# Design review: a minibinder for an Actinomycetes rhodanese domain-containing protein

Target, a rhodanese domain-containing protein from Actinomycetes (possibly a single domain): MKQFSEVSAEEAISLTQDGTWLLDVREQDEWDRGHAPLARLVPMSKLPEGLEDVPMDQRVLVVCHAGPRSLRVTNALLDAGFEAVNVSGGMLAWTNAGGEIVSDGPDAPRVG

Starting minibinder, 78 residues: DEDLRGLSPRERRRLRKKRRKARAMFKLYARFGPNAPLEEAVRAFRRFLRKLLPDEPEIGERYLREFRARLREAKRRQ

A model of the two together, with the target as the first chain:
Amino acid sequence: MKQFSEVSAEEAISLTQDGTWLLDVREQDEWDRGHAPLARLVPMSKLPEGLEDVPMDQRVLVVCHAGPRSLRVTNALLDAGFEAVNVSGGMLAWTNAGGEIVSDGPDAPRVG
Amino acid sequence: DEDLRGLSPRERRRLRKKRRKARAMFKLYARFGPNAPLEEAVRAFRRFLRKLLPDEPEIGERYLREFRARLREAKRRQ
């Protein structure tokens, strides 16, 4: 039985601050409204574009809005040989756990 | 084995890492490519392979032949 791993938002916040890669697979407009400052945007609609630079020799966290999109990407990355880990509950859980978010525009950042 | 002949240990590790990346990206392009026109997906993978494996055109062309065949098979099942 293949097992994928997940981390909680609290774990993802800590791991990201310690240098673990965080891939945000939401779309550009979601990202623009609010995203984790250390995340890297890799929109699911443009996959596999953006995955070329993702390391295969270290753990990579994958996050979306609420979990379903990032789980699909996590499974694809695992099948390809990456060390991918899903962030349970997505950016919603990230913000509920107190994770920092920023925006690229004048409005206050939000996940939504 | 013989295509690694004459390379230093560091060069061999770098090349093996690139080949592993090429095989991984093959799977990802194939998984996310069935909703794109066949030739568009092949061109995108070719561009990636040329950047990743500039000094191994024979390996790149083999990956591309396998990739095209895989996508044709996937489209026949639709």

The target site combines a helix carrying A76, L77, D79 and A80 with loop residues including L47, P48, L51, E52, V54, M56, D57 and F82. It mixes hydrophobic and acidic side chains, and the starting binder meets it mainly through helix 1.

All structures here are computed, so every effect on binding is a prediction rather than a measurement. Each variant is compared with the parent sequence, the best design up to that point.

## 1. Y29I and R31K

With Y29I and R31K in helix 1, predicted binding is greatly reduced. Isoleucine still touches target P48 but cannot replace the tyrosine's hydrogen bond to target E52. Lysine keeps the salt bridge to target D79, which makes Y29I the likelier cause, though the pair is not separated.

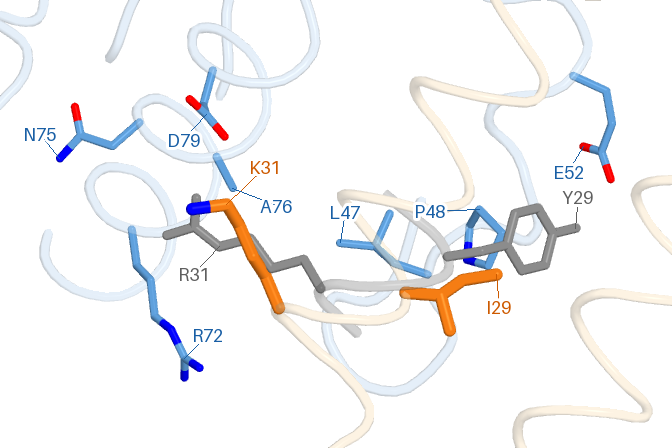
R31K and Y29I near target P48, E52, A76 and D79, with old side chains gray, new ones orange and target residues blue. Dashes in these pictures mark polar contacts in a single prediction; the text follows the consensus of the predictions, so the two can differ.

## 2. A24G and L28E

The predicted effect of A24G with L28E is strongly negative. In the parent sequence, A24 rests on target M56 and A80, while L28 sits among target L51, A76, L77, A80 and F82. The variant has no reliable bound arrangement. Glutamate probably pays a penalty in these nonpolar surroundings, and glycine may loosen helix 1.

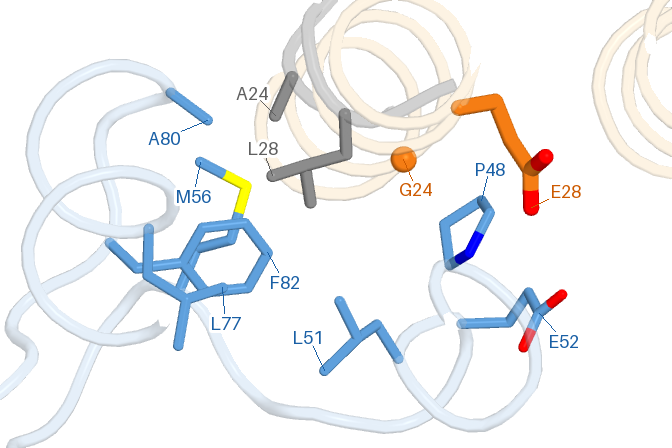
L28E and A24G laid onto the earlier design's pose, near target L51, M56, L77, A80 and F82.

## 3. K21F, Y29N and R31I

Combining K21F, Y29N and R31I sharply reduces predicted binding, and the binder's placement becomes uncertain. Binder K21 normally hydrogen-bonds to the target backbone at E52 and V54, which a phenyl ring cannot do. Asparagine may be too short to reach target E52, and isoleucine cannot form a salt bridge with target D79.

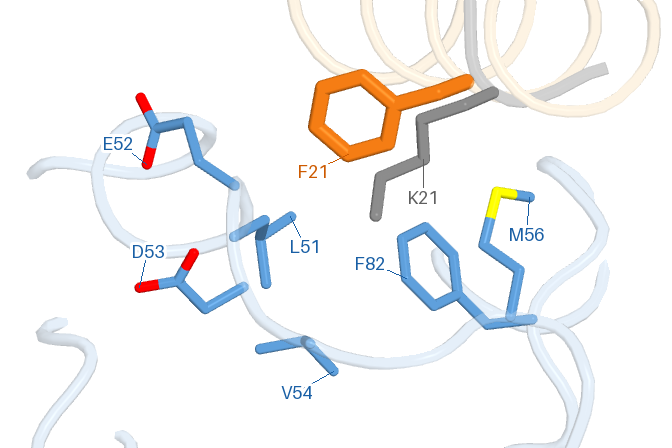
K21F beside target E52, V54 and M56.

## 4. A36E and R72K

Predicted binding is improved by A36E, in a binder loop, together with R72K, in binder helix 3. Neither position holds a steady target contact before or after. Binder R20 gains a hydrogen bond to the backbone of target M56, which may contribute, although its link to these substitutions is unclear. Both are carried forward.

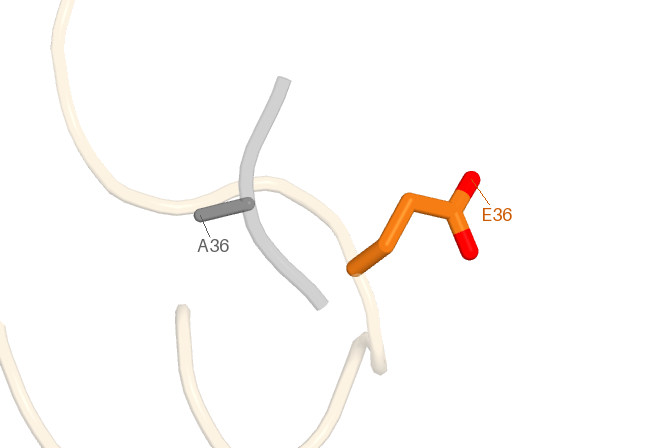
A36E, with no target residue close enough to draw.

## 5. E2P and R5E

E2P and R5E, in the binder's N-terminal loop, have a positive predicted effect. Neither the old nor the new residues engage the target consistently, so contacts do not explain the gain. This variant becomes the parent sequence.

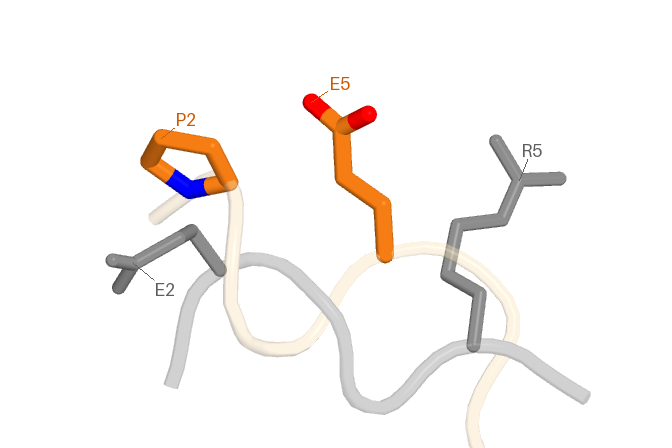
E2P and R5E, with no target residue within drawing range.

## 6. K27R and F32A

Pairing K27R with F32A in helix 1 greatly reduces predicted binding. Lysine hydrogen-bonds to the backbone of target D79 and lies against A80, whereas arginine only grazes them. Phenylalanine covers target L47 and A76, while alanine just brushes L47 and P48. Either loss could matter, even with the positive charge preserved.

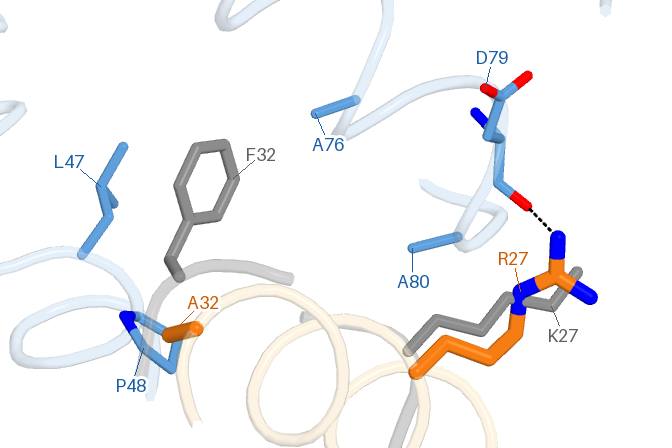
K27R and F32A near target L47, P48, A76, D79 and A80.

## 7. A30T, P34I and E40V

With A30T and P34I in helix 1 and E40V in helix 2, predicted binding is improved. None of these positions makes a lasting target contact in either design, and binder K17 loses its salt bridge to target D57. The contacts leave the improvement unexplained. All three substitutions join the parent sequence.

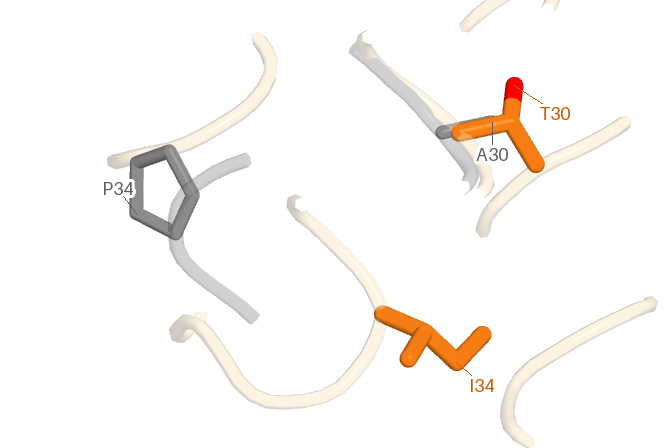
A30T and P34I, with no target residue near enough to show.

## 8. R20L, A24L and K27Y

Together, R20L, A24L and K27Y have a strongly negative predicted effect. Binder R20 and A24 originally lie against target M56, and K27 bonds to the backbone of target D79. No dependable complex emerges for the variant, so crowding at position 24 and the loss of two positive charges near an acidic surface are only possible explanations.

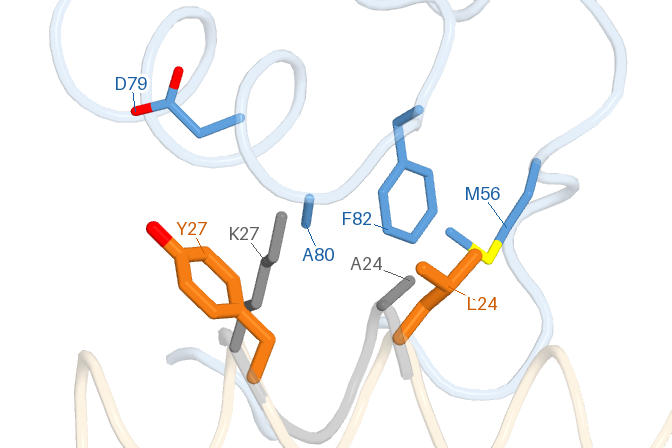
A24L and K27Y near target M56, D79, A80 and F82.

## 9. M25F and Y29W

M25F and Y29W reduce predicted binding. Phenylalanine keeps methionine's contacts with target L51 and E52 and adds P48 and F82. Tryptophan touches target P48 and E49 but lacks tyrosine's hydrogen bond to E52. The wider packing apparently fails to offset the lost bond or the added bulk on helix 1.

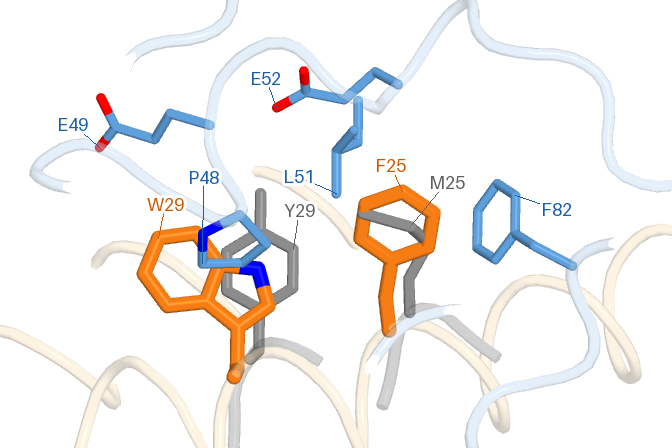
M25F and Y29W beside target P48, E49, L51, E52 and F82.

## 10. K17L, K21I and L28F

Predicted binding is much reduced with K17L, K21I and L28F, and the binder cannot be placed reliably. K17 by now only skims target D57, so its replacement may matter least. Isoleucine cannot make K21's hydrogen bonds to the target backbone, and phenylalanine may be too large for L28's place among target A76, L77, A80 and F82.

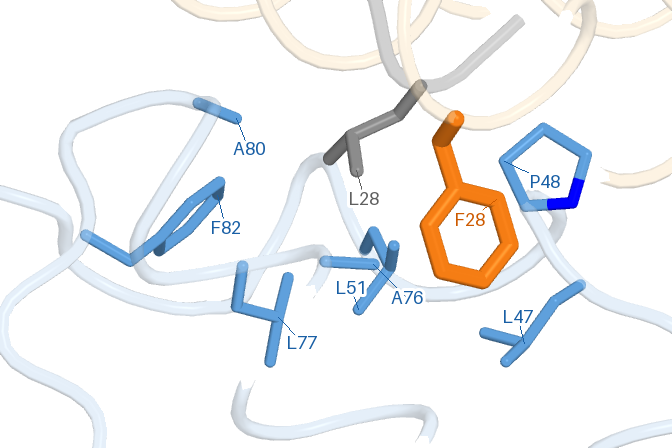
L28F among target L51, A76, L77, A80 and F82.

## 11. K21N and F48H

For K21N with F48H, the predicted effect is strongly negative. Asparagine still touches target M56 but loses the backbone hydrogen bonds at E52 and V54, probably for lack of reach. In helix 2, histidine lies against target E52 as phenylalanine does. The binder shifts, and its R20 and A24 come away from target M56.

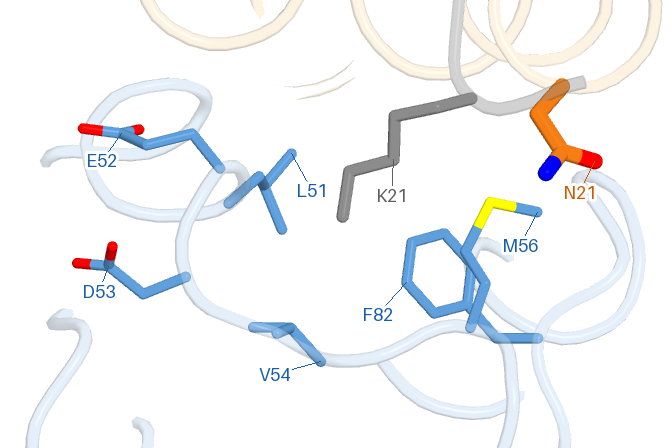
K21N beside target E52, V54 and M56.

## 12. A24L and K27Y

A24L and K27Y, this time with R20 retained, reduce predicted binding. Leucine keeps target M56 but trades A80 for G81 and F82. Tyrosine rests on target D79 and A80 without lysine's backbone hydrogen bond. The loss is milder than in variant 8, which differs only by R20L, suggesting that arginine helps in this background.

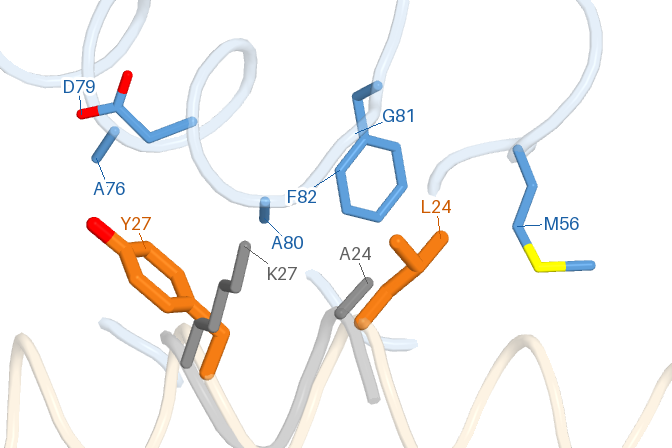
A24L and K27Y near target M56, D79, A80, G81 and F82.

## 13. L28K and F48H

L28K combined with F48H greatly reduces predicted binding and leaves no trustworthy bound model. As in variant 2, a charge replaces the leucine that meets target A76, L77, A80 and F82, suggesting that this patch accepts neither sign. A changed contact between binder position 48 and target E52 may also contribute.

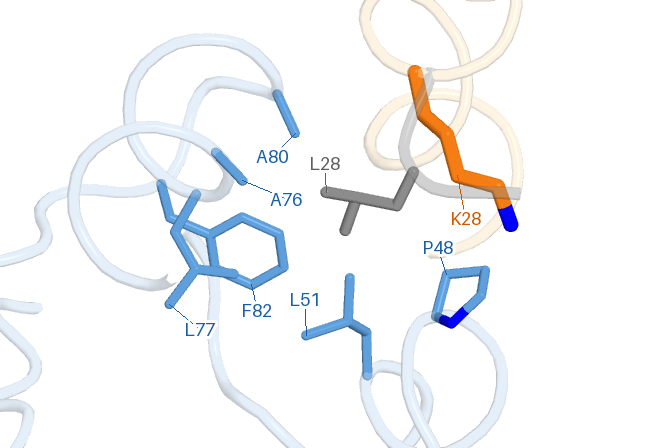
L28K among target L51, A76, L77, A80 and F82.

## 14. K27I and Y29E

The predicted effect of K27I and Y29E is strongly negative. The new residues still touch target A80 and P48, respectively, but the hydrogen bonds to the target's D79 backbone and to E52 are gone. Glutamate may also be repelled by target E52.

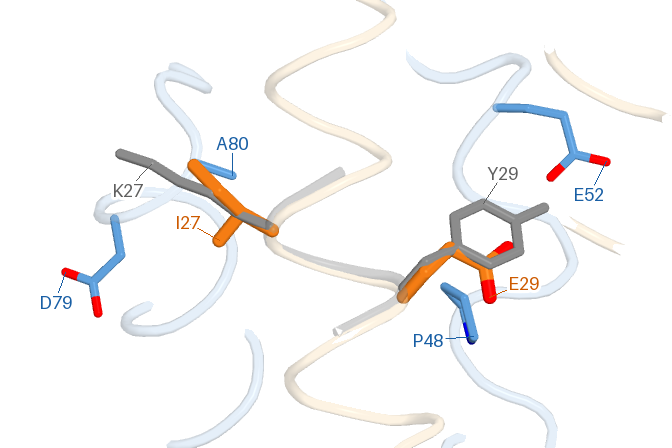
K27I and Y29E near target P48, E52, D79 and A80.

## 15. R20K and L28V

With R20K and L28V, predicted binding is reduced. Lysine preserves arginine's packing against target M56. Valine makes only glancing contact with target P48, L51, A80 and F82, and no longer reaches A76 or L77. A nonpolar residue here seems to need leucine's length, although R20K may share the cost.

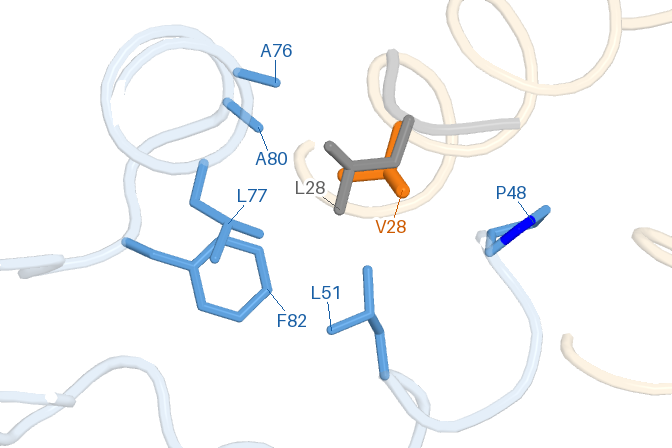
L28V among target P48, L51, A76, L77, A80 and F82.

## 16. R20L, A24L and M25Q

R20L, A24L and M25Q sharply reduce predicted binding. The original helix 1 residues collectively cover target L51, E52, M56 and A80, while the variant's placement is unresolved. Glutamine may suit target L51 less well than methionine, but the two leucines also appear in variant 8 and could account for the loss.

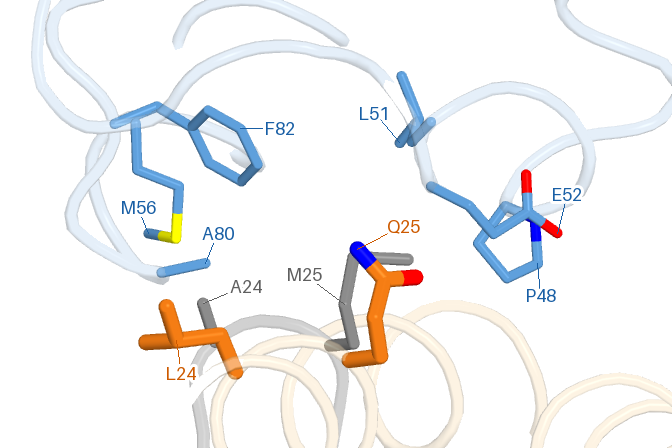
A24L and M25Q near target L51, E52, M56 and A80.

## The final design

The best design is variant 7: DPDLEGLSPRERRRLRKKRRKARAMFKLYTRFGINEPLEVAVRAFRRFLRKLLPDEPEIGERYLREFRARLKEAKRRQ

It carries E2P, R5E, A30T, P34I, A36E, E40V and R72K. Its interface is modeled with confidence, and predicted binding is greatly improved over the start, although none of these residues steadily contacts the target.

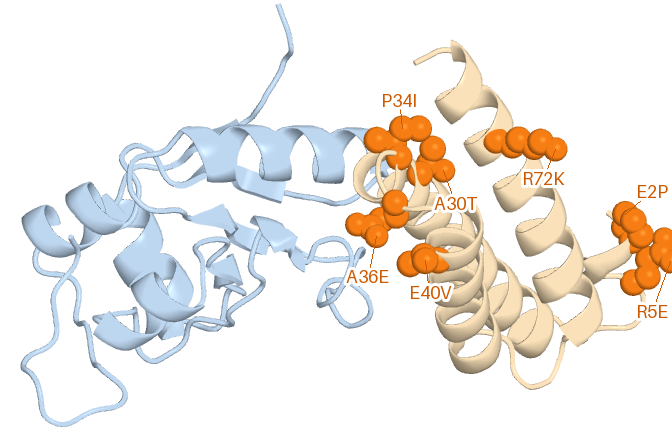
The whole final complex, with the target pale blue, the binder pale orange and side chains that differ from the start as orange spheres.

## What this target wants from a binder

The predictions favor a closely fitted nonpolar face on binder helix 1. This means leucine at 28 against target A76, L77, A80 and F82, a small alanine at 24 against target M56 and A80, methionine at 25 against target L51, and phenylalanine at 32 against target L47 and A76.

Around that face they favor long hydrogen-bond donors: binder K21 for the target backbone at E52 and V54, binder K27 for the target backbone at D79, and binder Y29 for target E52. Binder R20, R31 and F48 add packing against target M56, A76 and E52, respectively.

The predictions argue against charge or a different size at 28, extra bulk at 24, truncation at 32, and replacements that drop the hydrogen bonds at 21, 27 or 29. These preferences are inferred from grouped substitutions. Overall, they favor preserving the contact face and varying positions outside it, where all the predicted gains arise.